Target, a restriction endonuclease subunit S from Lachnospiraceae: KKRKQLEGLDILIKARFVEMFGDPIQNEKNWSRRSLEQLCHSIVDCPHSTPNYISEDTGFMCIRTSVVKKNKILWDEIEYIVEDEFNQRIQRKRPEKGDIVYTREGAILGIAAIIDRNCNVALGQRSMLLSPDSSVCTSEFICTAMNSDSFLSNALRGISGSASPHINVGDIKSFEMIAPPLELQRKFSEFNSQVDKFQLIFHIF

Starting binder, a 113-residue nanobody: QVQLVESGGGLVQPGRSLRLSCAASGYISSDIIVAWYRQAPGKQRELVASILGDVYTQYADSVKGRFTISRDNGKNTVYLQMNSLKPEDTAVYYCNVGGGQYWGQGTQVTVSS

Here is the predicted structure of the unmutated complex.
Amino acid sequence: KKRKQLEGLDILIKARFVEMFGDPIQNEKNWSRRSLEQLCHSIVDCPHSTPNYISEDTGFMCIRTSVVKKNKILWDEIEYIVEDEFNQRIQRKRPEKGDIVYTREGAILGIAAIIDRNCNVALGQRSMLLSPDSSVCTSEFICTAMNSDSFLSNALRGISGSASPHINVGDIKSFEMIAPPLELQRKFSEFNSQVDKFQLIFHIF
Amino acid sequence: QVQLVESGGGLVQPGRSLRLSCAASGYISSDIIVAWYRQAPGKQRELVASILGDVYTQYADSVKGRFTISRDNGKNTVYLQMNSLKPEDTAVYYCNVGGGQYWGQGTQVTVSS
Repeated sequence: KKRKQLEGLDILIKARFVEMFGDPIQNEKNWSRRSLEQLCHSIVDCPHSTPNYISEDTGFMCIRTSVVKKNKILWDEIEYIVEDEFNQRIQRKRPEKGDIVYTREGAILGIAAIIDRNCNVALGQRSMLLSPDSSVCTSEFICTAMNSDSFLSNALRGISGSASPHINVGDIKSFEMIAPPLELQRKFSEFNSQVDKFQLIFHIF
Repeated sequence: QVQLVESGGGLVQPGRSLRLSCAASGYISSDIIVAWYRQAPGKQRELVASILGDVYTQYADSVKGRFTISRDNGKNTVYLQMNSLKPEDTAVYYCNVGGGQYWGQGTQVTVSS
């Protein structure tokens, strides 16, 4: 018998989020609100140049948007760049564990994932990097909230006449987000960790 | 700090049943994994069953259909029902909470004629 129960765990995480915090746009639990700029100590655009992706491990990873899924980076499909290009691509900010990659244009618009490990990684094109301020929010909270349909719909409001929708870094900085107490956000982070461990244990079986 | 105490082990004949209990000294949220592991002499500790919430369960292939993990949130207790026991189930059984965070001392299960 396949573990169909584990296929429902993504739905469980989303349901737990709504149970604890409500919808981030409707704010039916009446949490205080802060801009994403207030919740992050850094929000930076990716470099605009096209990376020279290499399949062989150089020690320097580069995140193409194709490996960014809701709440997950497909590290097994990661591609690499040479050290000189890595150094150029991290000049604005060196991505680090806990940072969020957010896709901002193209076919995979509006998808957030956490860099969940210590590694030498840079962003490719069509994305941005959000670095949460751990004194006011957790990466898991913000990433889950940003992956909601309501957040994306709100972020795209006012974009008219565009044949290819996109989200500007300046616009994302001003977007309001609910700001529940950090203690509740940490409980949600622990739940996410438990779900990840549960899925890992199942995979090893 | 949560302390875990396993009970319910013993010596039984093949084909019989045992029910292991794991009592926690503190509240264990349904948001936290609880698991049973076992270790036979000379072997590495292996995962037997795990539960998240009340209904998300996983089992080792060697125990599927025979063992059932469950929890009673009101009693702060997790159970392992072991049916159709075989000699190869002989081991010390350990309760584990939080994906490795807390471990019990173990309870011996011996299946022998």

The site was mostly helical, with a hydrophobic surface formed by target Leu9, Leu12, Phe191, Val195, Phe198, Ile201 and Phe202, alongside polar Gln5, Arg16, Gln194 and Lys197. Numbering is sequential along each chain, without an antibody scheme. All structures and binding effects were computed, and none was tested by experiment.

The first mutant carried I32L in CDR1, where binder Ile32 rested against target Gln194. All told, the I32L variant was predicted to bind more strongly, and it became the running best. Leu32 touched the same residue, so the contacts did not explain the gain.

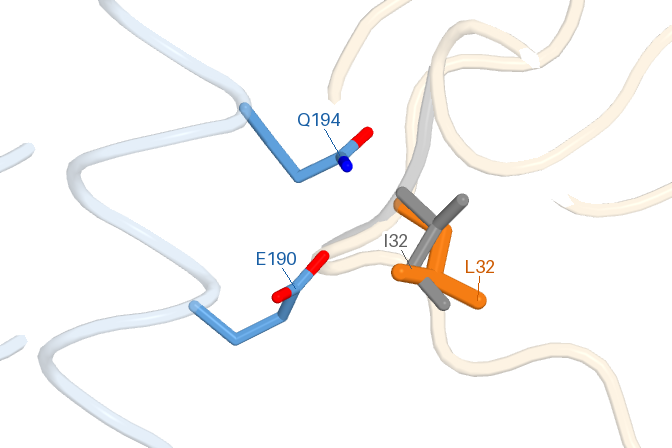
I32L near target Glu190 and Gln194, with the old side chain gray, the new one orange and target residues blue. These views use one predicted model apiece and draw its polar contacts as dashes; the text goes by what most predictions agree on, which may be fewer bonds.

L52I changed a CDR2 leucine that lay against target Val195 and Phe198. Relative to the running best, L52I greatly weakened the predicted association. No reliable pose emerged; isoleucine branches closer to the backbone and may have fitted poorly in this design.

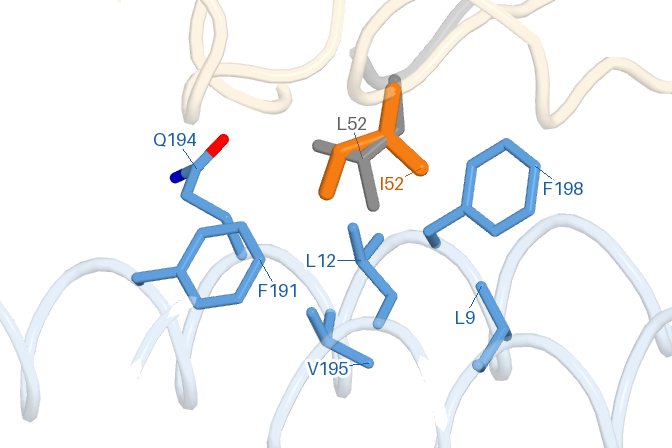
L52I among target Leu12, Phe191, Val195 and Phe198.

S50A, Y56F and G99V came together. In CDR2, Ser50 touched target Phe198, while Tyr56 met Gly8, Leu9, Leu12 and Phe198 and hydrogen-bonded to the Gly8 backbone. CDR3 Gly99 only grazed target Gln194 and Lys197. With these changes, the binder ended up binding better in the model, and all three were kept. Ala50 and Phe56 preserved the packing, without the hydrogen bond, and Val99 leaned on target Lys197. Binder Asp31 and Leu52 added packing against target Arg16 and Leu12, respectively. More nonpolar contact plausibly helped, though no single change could be credited.

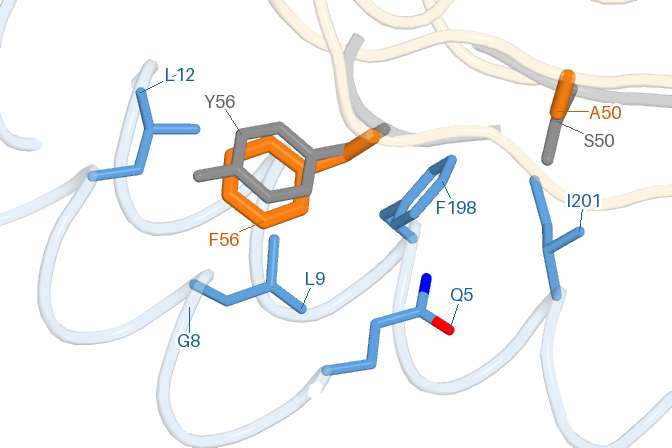
Y56F and S50A with target Gly8, Leu9, Leu12 and Phe198.

I33V shortened a CDR1 residue that contacted target Gln194, Lys197 and Phe198. All told, the I33V variant was predicted to bind about the same, and Ile33 stayed. Valine kept the backbone hydrogen bond to Gln194 but lost the Lys197 contact, which apparently mattered little.

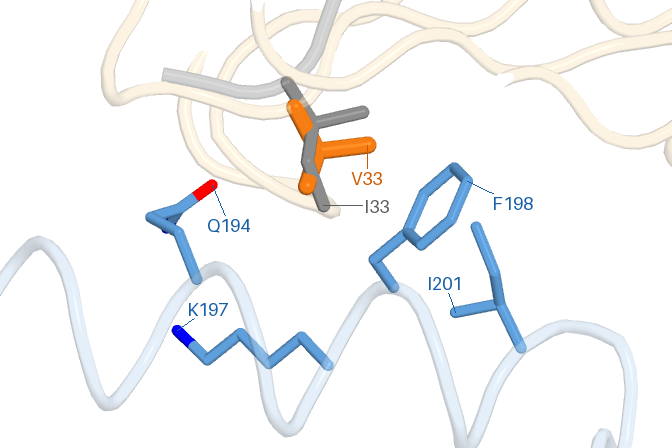
I33V beside target Gln194, Lys197 and Phe198.

D31T was combined with the reversions A50S and F56Y. CDR1 Asp31 formed a salt bridge with target Arg16 and touched Phe191, while binder Ala50 and Phe56 shared target Phe198. Relative to the running best, the trio sharply weakened the modeled association. The binder could not be placed with confidence. Since Ser50 and Tyr56 had been tolerated earlier, losing the salt bridge was the likeliest cause.

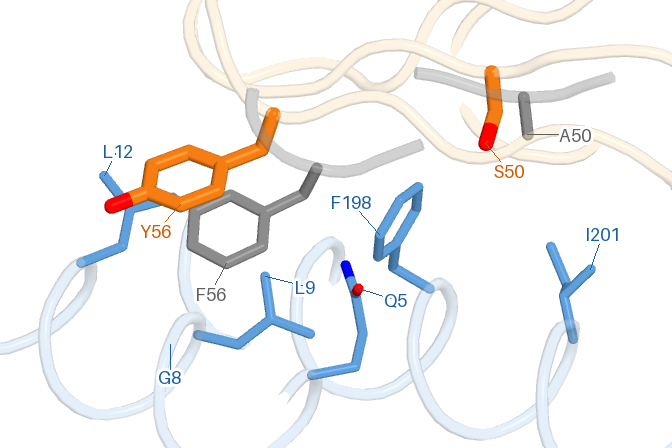
F56Y and A50S with target Leu9, Leu12 and Phe198.

The next mutant carried V55D, G98D and G100N. CDR2 Val55 and CDR3 Gly100 had no lasting target contact, and CDR3 Gly98 only brushed target Gln194 and Lys197. Here the binder ended up with better predicted binding, and all three changes were carried forward. Asp98 hydrogen-bonded to Gln194 and formed a salt bridge with Lys197, while binder Asp55 and Asn100 found no steady partner. Binder Ala50 also reached target Phe202, and binder Leu52 reached Phe191 and Gln194. The new charge pair seemed the best explanation, although it was not isolated.

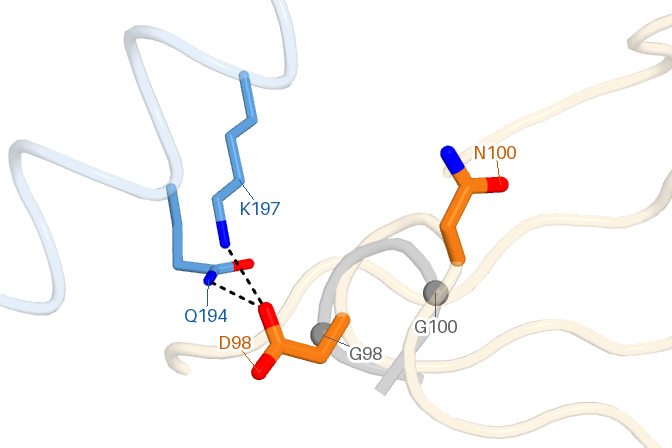
G98D and G100N shown with target Gln194 and Lys197.

L52I was tried again, with Leu52 now contacting target Leu12, Phe191, Gln194, Val195 and Phe198. All told, this variant was computed to bind much like the running best and was not adopted. Ile52 lost only Leu12. The changes gained since the earlier attempt may have made the interface more forgiving.

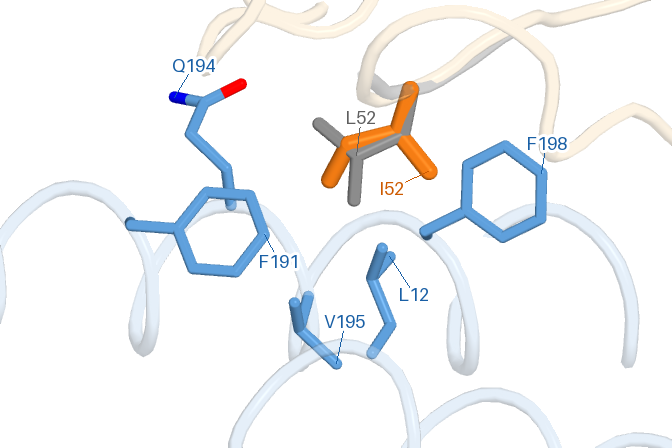
L52I with target Leu12, Phe191, Gln194, Val195 and Phe198.

D31Q, A50M and Q58M replaced the acid paired with target Arg16 and two CDR2 residues lying against target Phe198 and Phe202. Gln58 also hydrogen-bonded to target Gln5. Relative to the running best, these changes greatly weakened the predicted association. Gln31 hydrogen-bonded to target Arg16 and the Lys187 backbone, Met50 met target Phe198 and Ile201, and Met58 added target Phe205. Binder framework Leu47 traded Ile201 and Phe202 for Phe205. The new contacts apparently could not make up for those lost, including the salt bridge and the Gln5 bond.

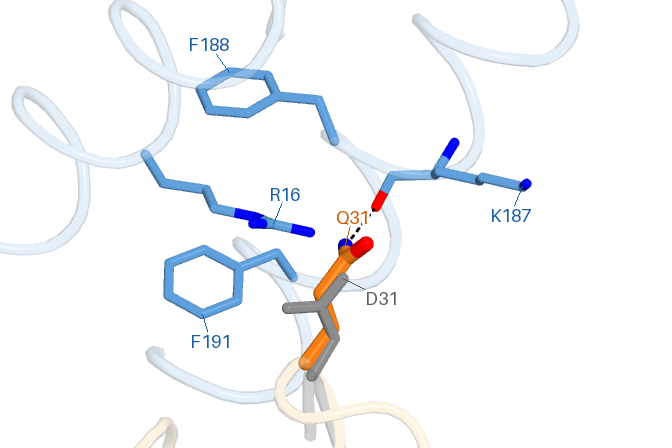
D31Q near target Arg16, Lys187 and Phe191.

I33V, I51V and L52Y altered three binder residues around target Phe198: Ile33 and Leu52 pressed against it, and CDR2 Ile51 hardly reached it. As for this mutant, the binder ended up binding far worse in the model. Val33 lost target Lys197, Val51 remained marginal, and Tyr52 kept leucine's partners. However, binder Asp31 lost target Phe191, and binder Leu47 and Ala50 lost target Phe202. Despite new contacts with target Gln5 and Phe205, the bulky tyrosine may have unsettled the surrounding fit.

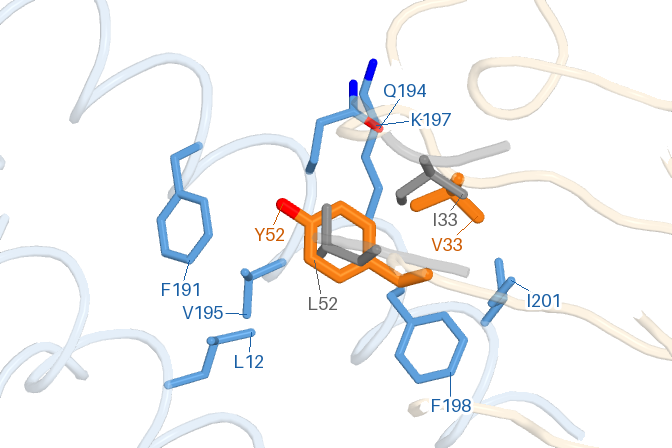
L52Y and I33V with target Phe191, Gln194, Val195 and Phe198.

D31L, F56L and Q58R replaced the binder's partner for target Arg16, its ring over target Gly8, Leu9, Leu12 and Phe198, and its link to target Gln5. All told, the variant was predicted to bind much more weakly. Leu31 touched Arg16 and Phe191 without a salt bridge, Leu56 lost Gly8, and Arg58 lost the Gln5 bond. Most packing survived, suggesting that the polar interactions mattered.

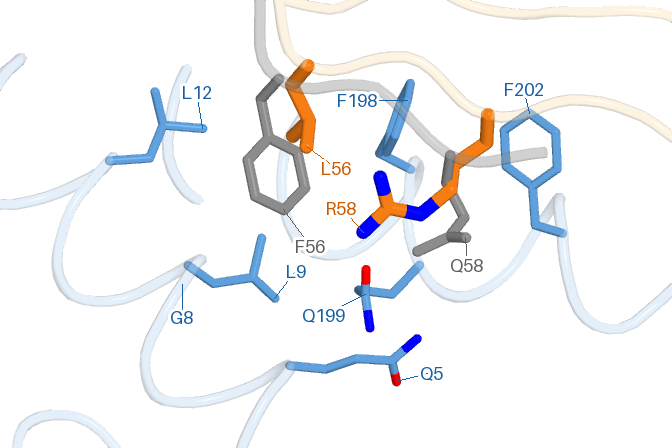
F56L and Q58R near target Gln5, Gly8, Phe198 and Phe202.

D31T, A50Y and Q58L again changed the binder residues facing target Arg16, Phe198, Phe202 and Gln5. Relative to the running best, they severely weakened the computed association. No dependable complex was obtained, perhaps because polar bonds were removed while a large ring crowded alanine's space.

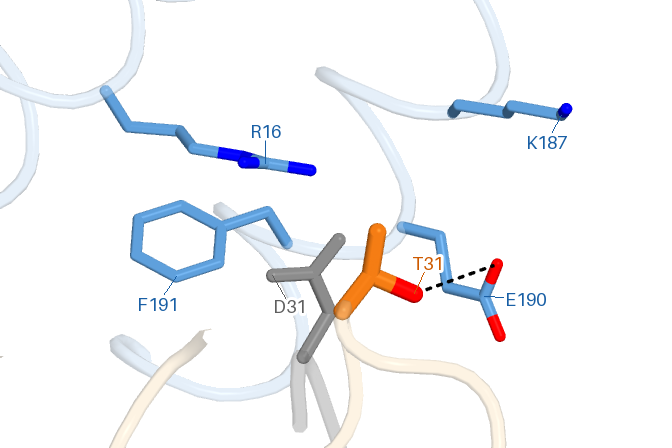
D31T with target Arg16, Lys187, Glu190 and Phe191.

D31E, I33W and Q58E affected the binder's contacts with target Arg16, Lys197 and Gln5, respectively. With this set, the binder ended up with far worse predicted binding. Glu31 kept the salt bridge, but Glu58 lost Gln5 and Trp33 exchanged Lys197 for target Ile201. The pose shifted, and binder Ala50 and Leu52 both lost target Phe198, possibly because tryptophan needed too much room.

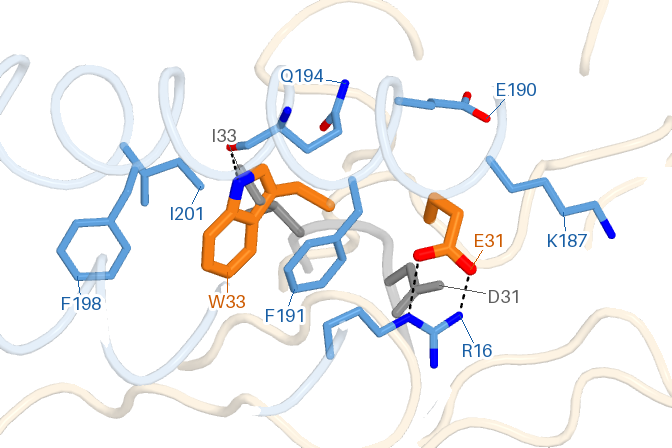
I33W and D31E with target Arg16, Gln194, Phe198 and Ile201.

A50R, Q58R and D98N changed two residues against target Phe198 and Phe202, plus the acid paired with target Lys197. All told, the variant was expected to bind far more weakly. Its placement was uncertain. Large cations probably suited the aromatic patch poorly, and asparagine could not supply a salt bridge.

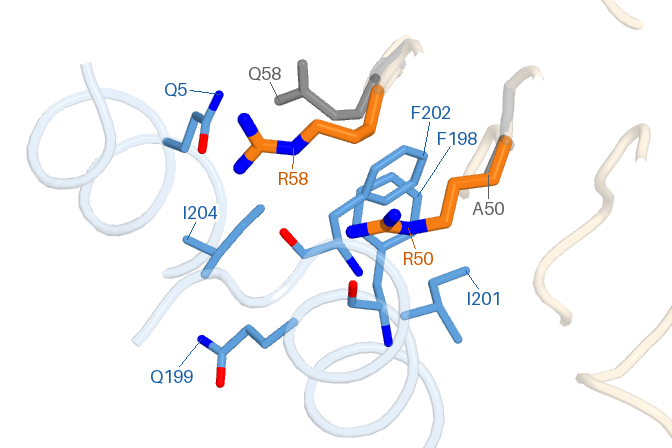
A50R and Q58R laid onto the earlier design's pose, near target Phe198, Ile201 and Phe202.

L32H, I33Y and L52I replaced three binder residues touching target Gln194, the latter two also touching Phe198. Relative to the running best, the combination greatly weakened the predicted association. No trustworthy pose was found. Because L52I alone was tolerated in this background, suspicion fell on the rings introduced into CDR1.

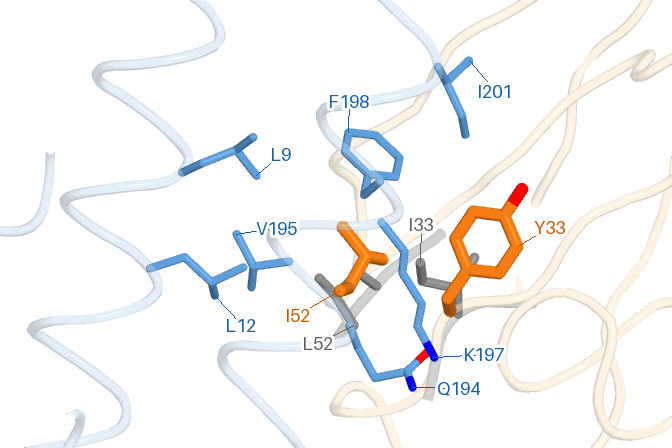
L52I and I33Y near target Gln194, Val195, Lys197 and Phe198.

I33V returned alone, with Ile33 still against target Gln194, Lys197 and Phe198. As for this change, the binder ended up binding about as well as before in the model, and isoleucine was retained. Again only the Lys197 contact went, suggesting that the backbone bond and remaining packing sufficed.

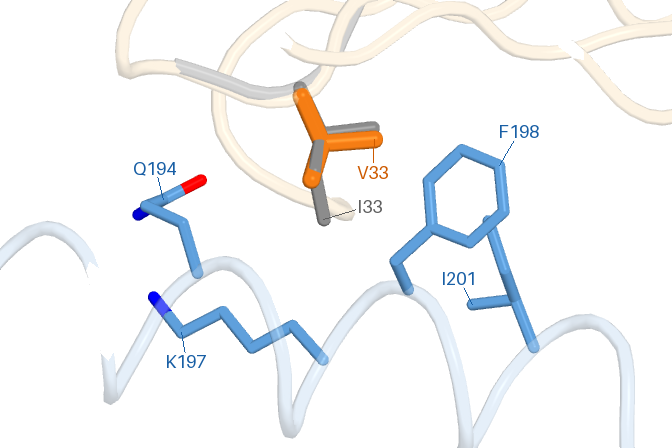
I33V with target Gln194, Lys197, Phe198 and Ile201.

F56Y restored a hydroxyl to the binder ring lying over target Gly8, Leu9, Leu12 and Phe198. All told, the F56Y variant was predicted to bind about equally, so Phe56 stayed. Tyrosine kept that packing and hydrogen-bonded to the target Gln5 backbone, perhaps just repaying the cost of removing water from the hydroxyl.

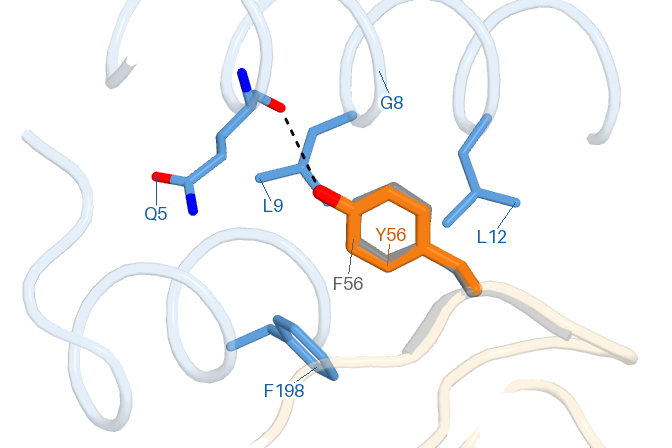
F56Y beside target Gln5, Gly8, Leu9, Leu12 and Phe198.

I33V and F56Y, both at residues touching target Phe198, were joined by D98N, at the acid bonded to target Gln194 and Lys197. Relative to the running best, this mutant weakened the predicted association. Val33 and Tyr56 behaved as they had singly, while Asn98 hydrogen-bonded to both partners without a salt bridge. As the first two changes were individually neutral, the lost charge was the probable cause.

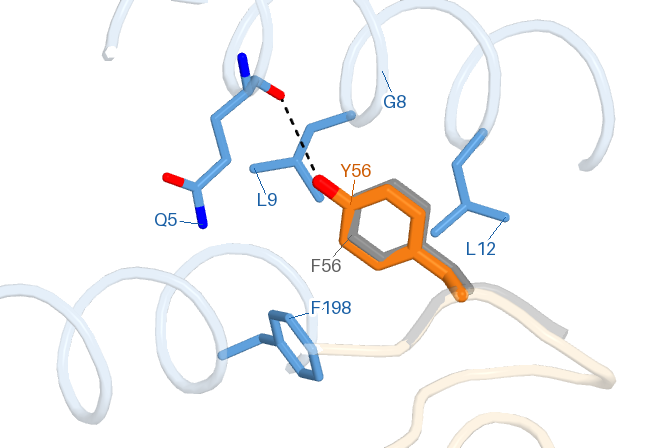
F56Y shown with target Gln5, Leu9, Leu12 and Phe198.

The best design overall carried I32L, S50A, V55D, Y56F, G98D, G99V and G100N. It was predicted to bind far better than the start, with a confidently modeled interface, although binder Lys64 sat close to the like-charged target Lys1.

Its sequence: QVQLVESGGGLVQPGRSLRLSCAASGYISSDLIVAWYRQAPGKQRELVAAILGDDFTQYADSVKGRFTISRDNGKNTVYLQMNSLKPEDTAVYYCNVDVNQYWGQGTQVTVSS

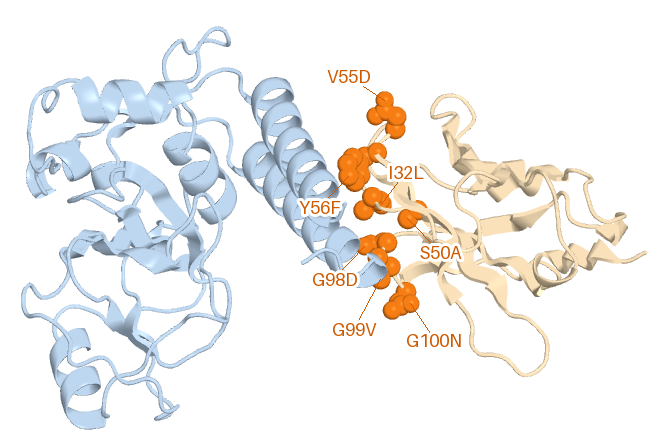
The final complex, with the target pale blue, the binder pale orange and side chains differing from the start as orange spheres.

The predictions favored a binder that covered target Phe198 and its neighbors with well-fitting nonpolar side chains: isoleucine or valine at 33, a small residue at 50, leucine at 52, and phenylalanine or tyrosine at 56. Binder Leu32, Leu47 and Val99 extended the packing. Around this core, they favored aspartates at 31 and 98 to pair with target Arg16 and Lys197, and glutamine at 58 to reach target Gln5. They disfavored removing either acid, replacing Gln58, or adding bulk at 33, 50 or 52, though these cautions all came from mutants with several changes at once.